User: The target is a 2Fe-2S ferredoxin from Alphaproteobacteria, a small electron carrier, and the binder is a nanobody.

Target sequence: MAKITFVNRDGSETVVDARDGLSVMEVAIDNDVDIEAACEGSLACATCHMVVDSDWYDKLDPPSDEEEDMLDLAFGLTRTSRLTCQIRVSGAIDGLRVKLPDE

Starting nanobody: EVQLVESGGGLVQPGRSLTLSCAASGFIFELGLMTWYRQAPGKQRELVAFIIKRHTNYADSVKGRFTISRDNAKNSIYLQMNSLRPEDTALYYCAARAKTPEDPRRARLYWGQGTQVTVSS

Where is the site?

Model: It spans a target helix carrying acidic D65, E66, D69 and D72 beside hydrophobic M70 and L73, a loop from A38 to T47, and nearby F75 and E103. Numbering runs sequentially along each chain, without an antibody scheme. All structures and binding effects here are computed and would need confirming by experiment.

User: With the start as the parent sequence, what does H55->A in CDR2 do?

Model: It is predicted to impair binding. H55 lies against target D65, E66 and D69 and hydrogen-bonds to D69. Alanine lacks both ring and polar atoms, which probably explains why the mutant cannot be placed reliably.

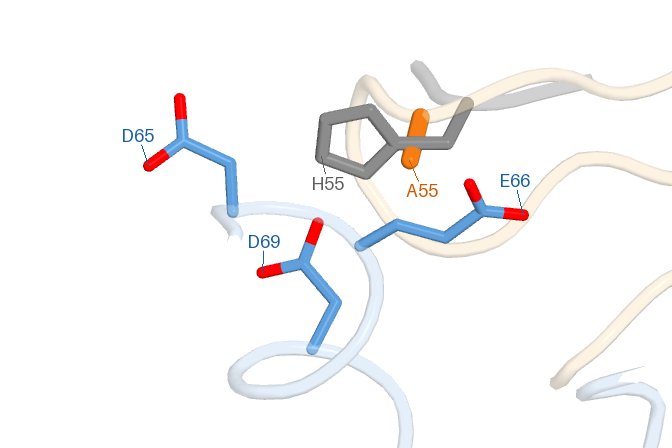
H55->A beside target D65, E66 and D69, with the old side chain gray, the new one orange and target residues blue. These views use one predicted model apiece and draw its polar contacts as dashes; some don't hold up in repeat predictions, and the text doesn't count them.

User: And H55->I/K99->R?

Model: This pair is computed to be strongly unfavorable. Isoleucine cannot form histidine's hydrogen bond, while arginine replaces a CDR3 lysine that bonds to the target's D72 backbone and touches L73. No dependable complex emerges, and either swap could be responsible.

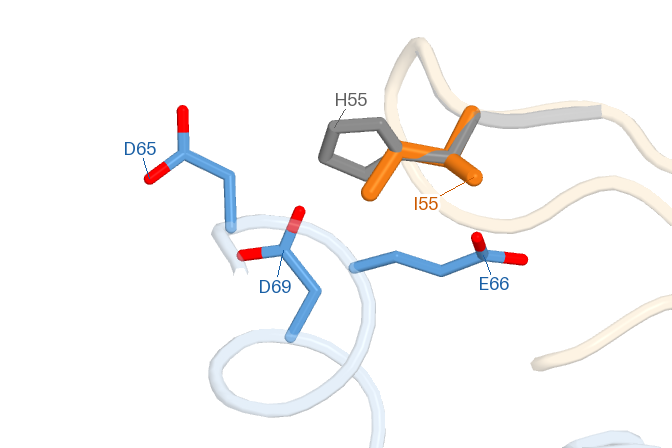
H55->I laid onto the parent's pose, near target D65, E66 and D69.

User: What about N57->P in CDR2?

Model: Binding is predicted to be severely impaired. N57 only grazes target E66, so that contact hardly explains why the mutant has no trustworthy pose. Proline may distort the nanobody's backbone.

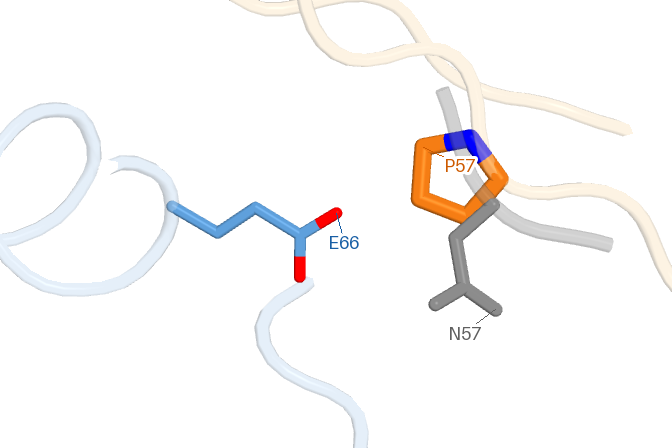
N57->P beside target E66.

User: How does F50->Y/H55->R fare?

Model: It is computed to be unfavorable. F50 in CDR2 rests against target L43, A44, E66 and M70, and H55 against the acidic helix. The added hydroxyl or the longer arginine may fit poorly, but the mutant's placement is too uncertain to tell.

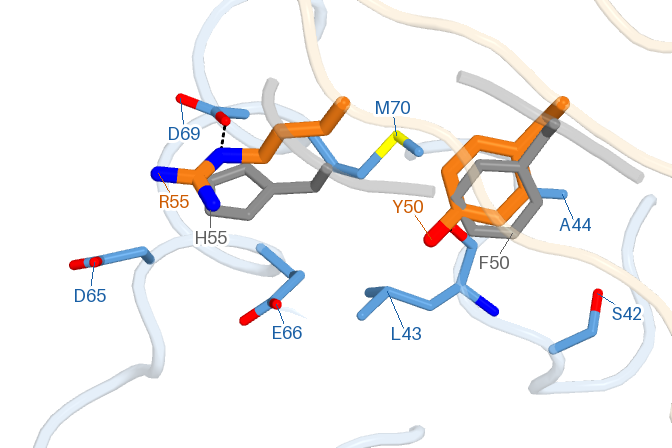
F50->Y/H55->R with target S42, L43, A44, D65, E66, D69 and M70.

User: And F50->H/R105->V?

Model: Predicted binding is about unchanged, so the parent sequence stays. H50 keeps target A44 and hydrogen-bonds to the L43 backbone, perhaps offsetting lost packing against E66 and M70. In CDR3, V105 leans on target F75, which arginine only brushes.

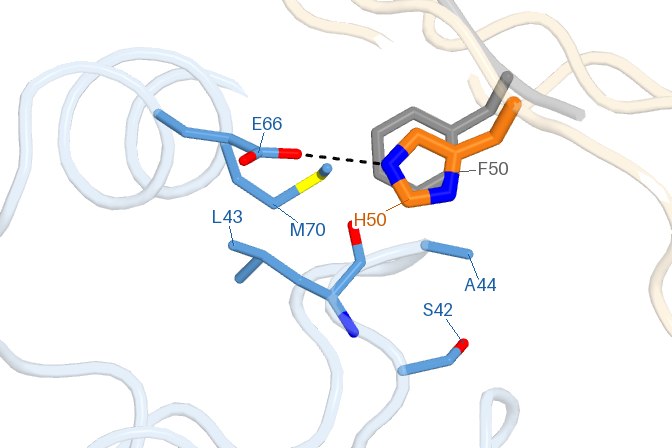
F50->H among target S42, L43, A44, E66 and M70.

User: What does A107->M in CDR3 do?

Model: This swap is predicted to impair binding greatly. Alanine sits against target L73, and with methionine there is no convincing complex, suggesting little room for a larger side chain.

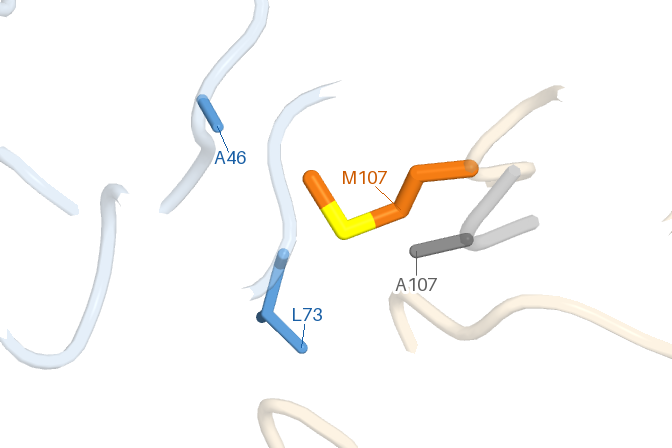
A107->M near target A46 and L73.

User: What about I52->Y/R97->V?

Model: The computed effect is roughly neutral, and neither swap is kept. In CDR2, Y52 retains target D69 and M70, adding L73 and a hydrogen bond to the D69 backbone. In CDR3, V97 retains target C45 and reaches L73, which binder L33 now also meets. More contacts need not mean better predicted binding.

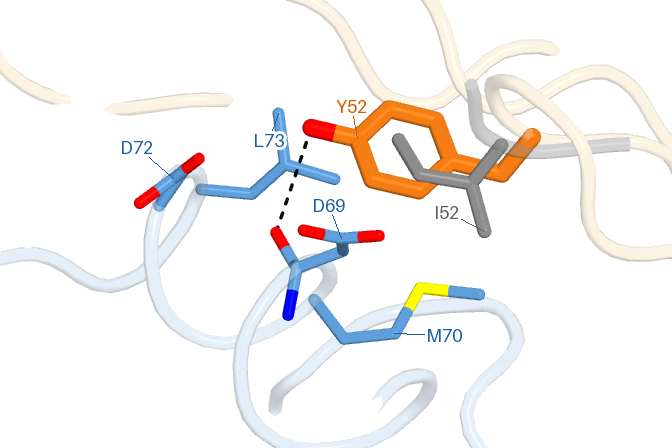
I52->Y against target D69, M70, D72 and L73.

User: And I52->F/R97->F?

Model: This mutant is predicted to improve binding and becomes the parent sequence. F52 adds target L73 to D69 and M70, while F97 extends from C45 to A46, T47 and L73. Binder L33 gains target L73 and binder L109 gains A38, although binder K99 lets go of D72 and L73. The rings plausibly fill the nonpolar surface between loop and helix, but their contributions cannot be separated.

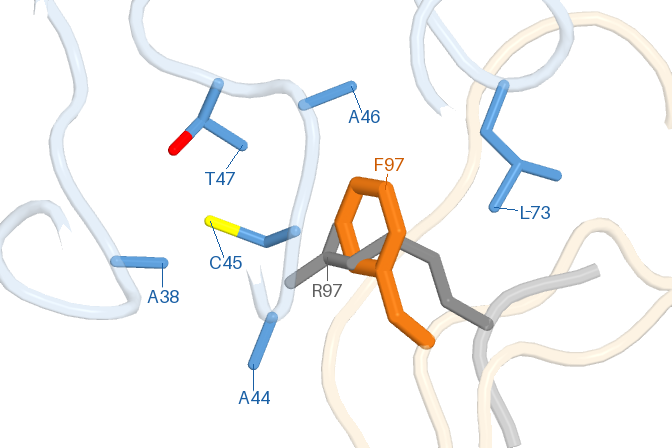
R97->F with target A38, A44, C45, A46, T47 and L73.

User: How does F97->Y/R106->L in CDR3 compare?

Model: It is computed to be unfavorable. Y97 touches the same residues as F97, and L106 meets target F75 as arginine does. Binder K99 regains target L73 while binder L109 loses A38. These small shifts do not clearly explain the result.

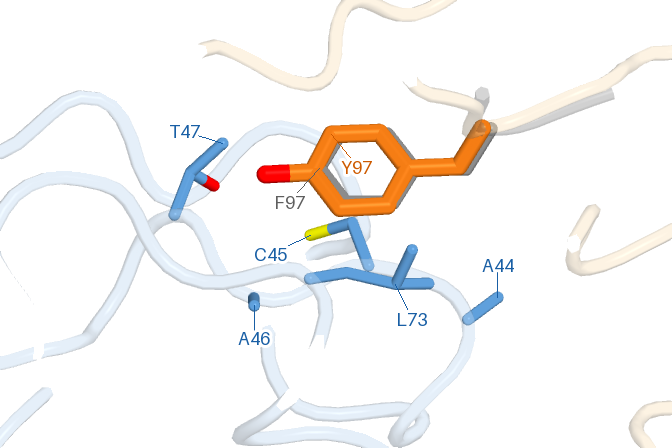
F97->Y beside target A44, C45, A46, T47 and L73.

User: What does L33->S in CDR1 do?

Model: The swap is computed to be favorable and joins the parent sequence. Leucine touches target A44, M70 and L73, whereas serine hydrogen-bonds to the A44 backbone. Binder F97 now reaches target M70, and binder K99 returns to L73. A small polar residue may satisfy the loop backbone while leaving room for the ring.

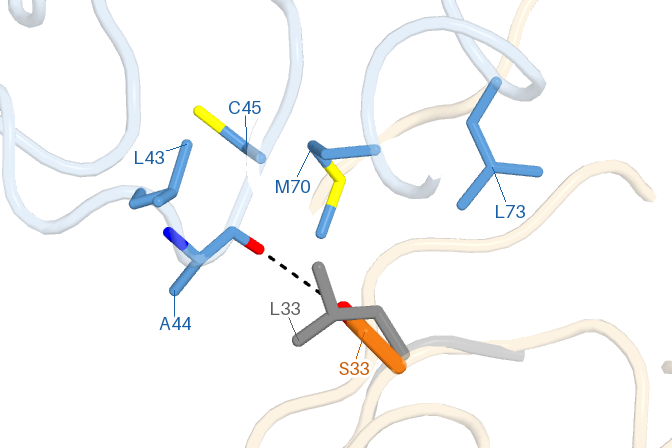
L33->S with target L43, A44, C45, M70 and L73.

User: And R54->K/R105->K?

Model: Little changes in predicted binding, and the parent sequence stands. R54 in CDR2 forms a salt bridge with target D65, whereas K54 just skims D69. Either residue at 105 rests on target F75. That bridge therefore seems dispensable.

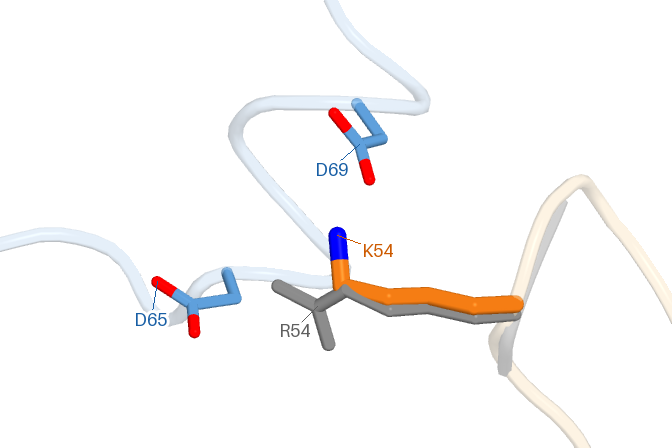
R54->K near target D65 and D69.

User: What about F52->V/F97->I?

Model: Together they are predicted to impair binding sharply. The parent's rings cover target C45, A46, T47, D69, M70 and L73, and the mutant finds no reliable pose. Smaller, branched side chains probably cannot span that surface, though either swap might dominate.

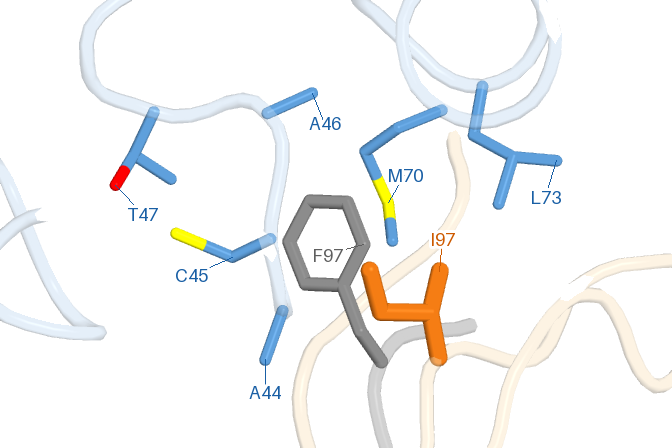
F97->I among target A44, C45, A46, T47, M70 and L73.

User: How does R105->E fare?

Model: It is computed to be about neutral and is not kept. Glutamate lies on target F75 as arginine does, although binder R54 loses its bridge to target D65. Charge at 105 appears to matter little.

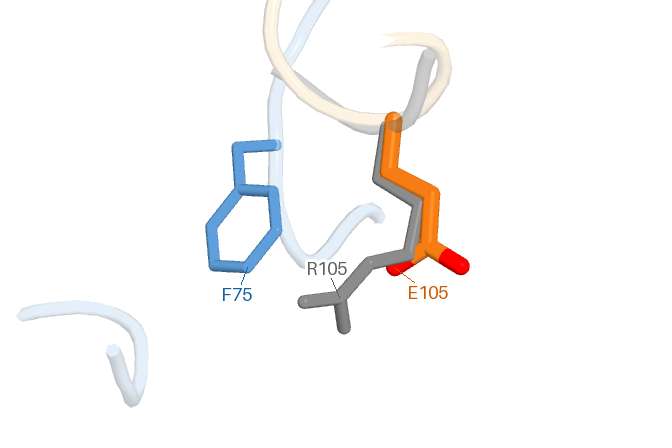
R105->E beside target F75.

User: And F29->V/N57->R?

Model: The pair is predicted to improve binding, and both swaps enter the parent sequence. N57 has no lasting contact, but R57 hydrogen-bonds to the target's S42 and L43 backbones, lies along L43 and E66, and forms a salt bridge with E66. The binder's framework R45 also pairs with target E40. Position 29 in CDR1 makes no stable contact either way, so the long, cationic arginine is the likelier cause, though no mutant isolates it.

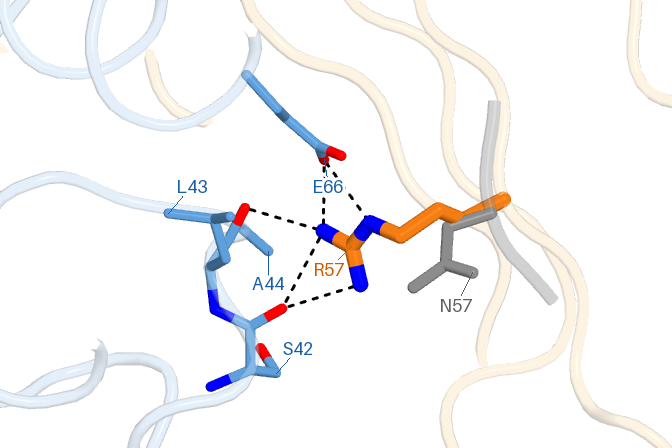
N57->R with target S42, L43, A44 and E66.

User: What does F50->V/A107->V do?

Model: This mutant is computed to be highly unfavorable. V50 loses phenylalanine's hold on target A44 and M70, while V107 presses on L73, which alanine only grazes in this parent. Binder S33 gains target M70, but binder R57 and K99 stop packing against E66 and L73, respectively. A gap at 50, crowding at 107, or both could be responsible.

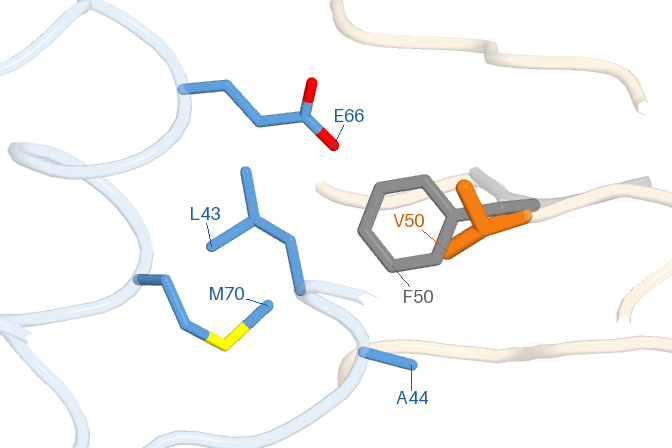
F50->V near target L43, A44, E66 and M70.

User: And R106->L/L109->V in CDR3?

Model: These swaps are predicted to impair binding. Position 106 still meets target F75 and 109 still meets target A38, so the contacts offer no explanation. Both mutants containing R106->L fare worse, hinting that arginine suits this acidic target, but each carries another swap.

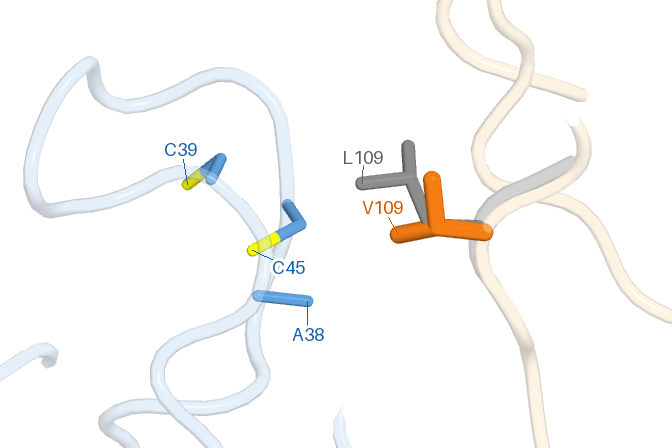
L109->V beside target A38, C39 and C45.

User: Which design is best overall?

Model: The one carrying F29->V/L33->S/I52->F/N57->R/R97->F. It is predicted to improve binding greatly over the start, with a confidently modelled interface.

Final nanobody: EVQLVESGGGLVQPGRSLTLSCAASGFIVELGSMTWYRQAPGKQRELVAFIFKRHTRYADSVKGRFTISRDNAKNSIYLQMNSLRPEDTALYYCAAFAKTPEDPRRARLYWGQGTQVTVSS

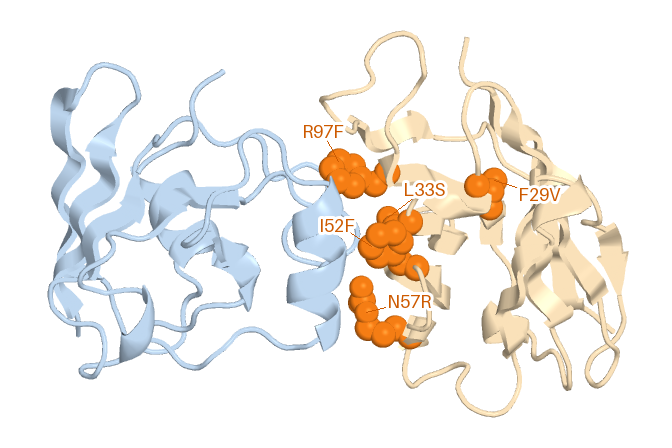
The whole final complex, with the target pale blue, the binder pale orange and side chains that differ from the start as orange spheres.

User: What does this target want from a binder?

Model: The predictions favor an aromatic core with a polar, positively charged rim. Phenylalanines at binder positions 50, 52 and 97 cover target M70, L73 and the A44 to T47 loop, while a small serine at 33 bonds to that loop's backbone. Binder K53, H55 and R57 engage the acidic helix, with R57 also reaching the loop and R45 pairing with target E40. Binder R106 and L109, on target F75 and A38, seem worth keeping, whereas positions 54 and 105 tolerate the swaps tried.

The predictions argue against alanine at 55, proline at 57 and bulk at 107. Paired swaps also caution against other replacements for H55 and against trading the core's rings for small, branched side chains.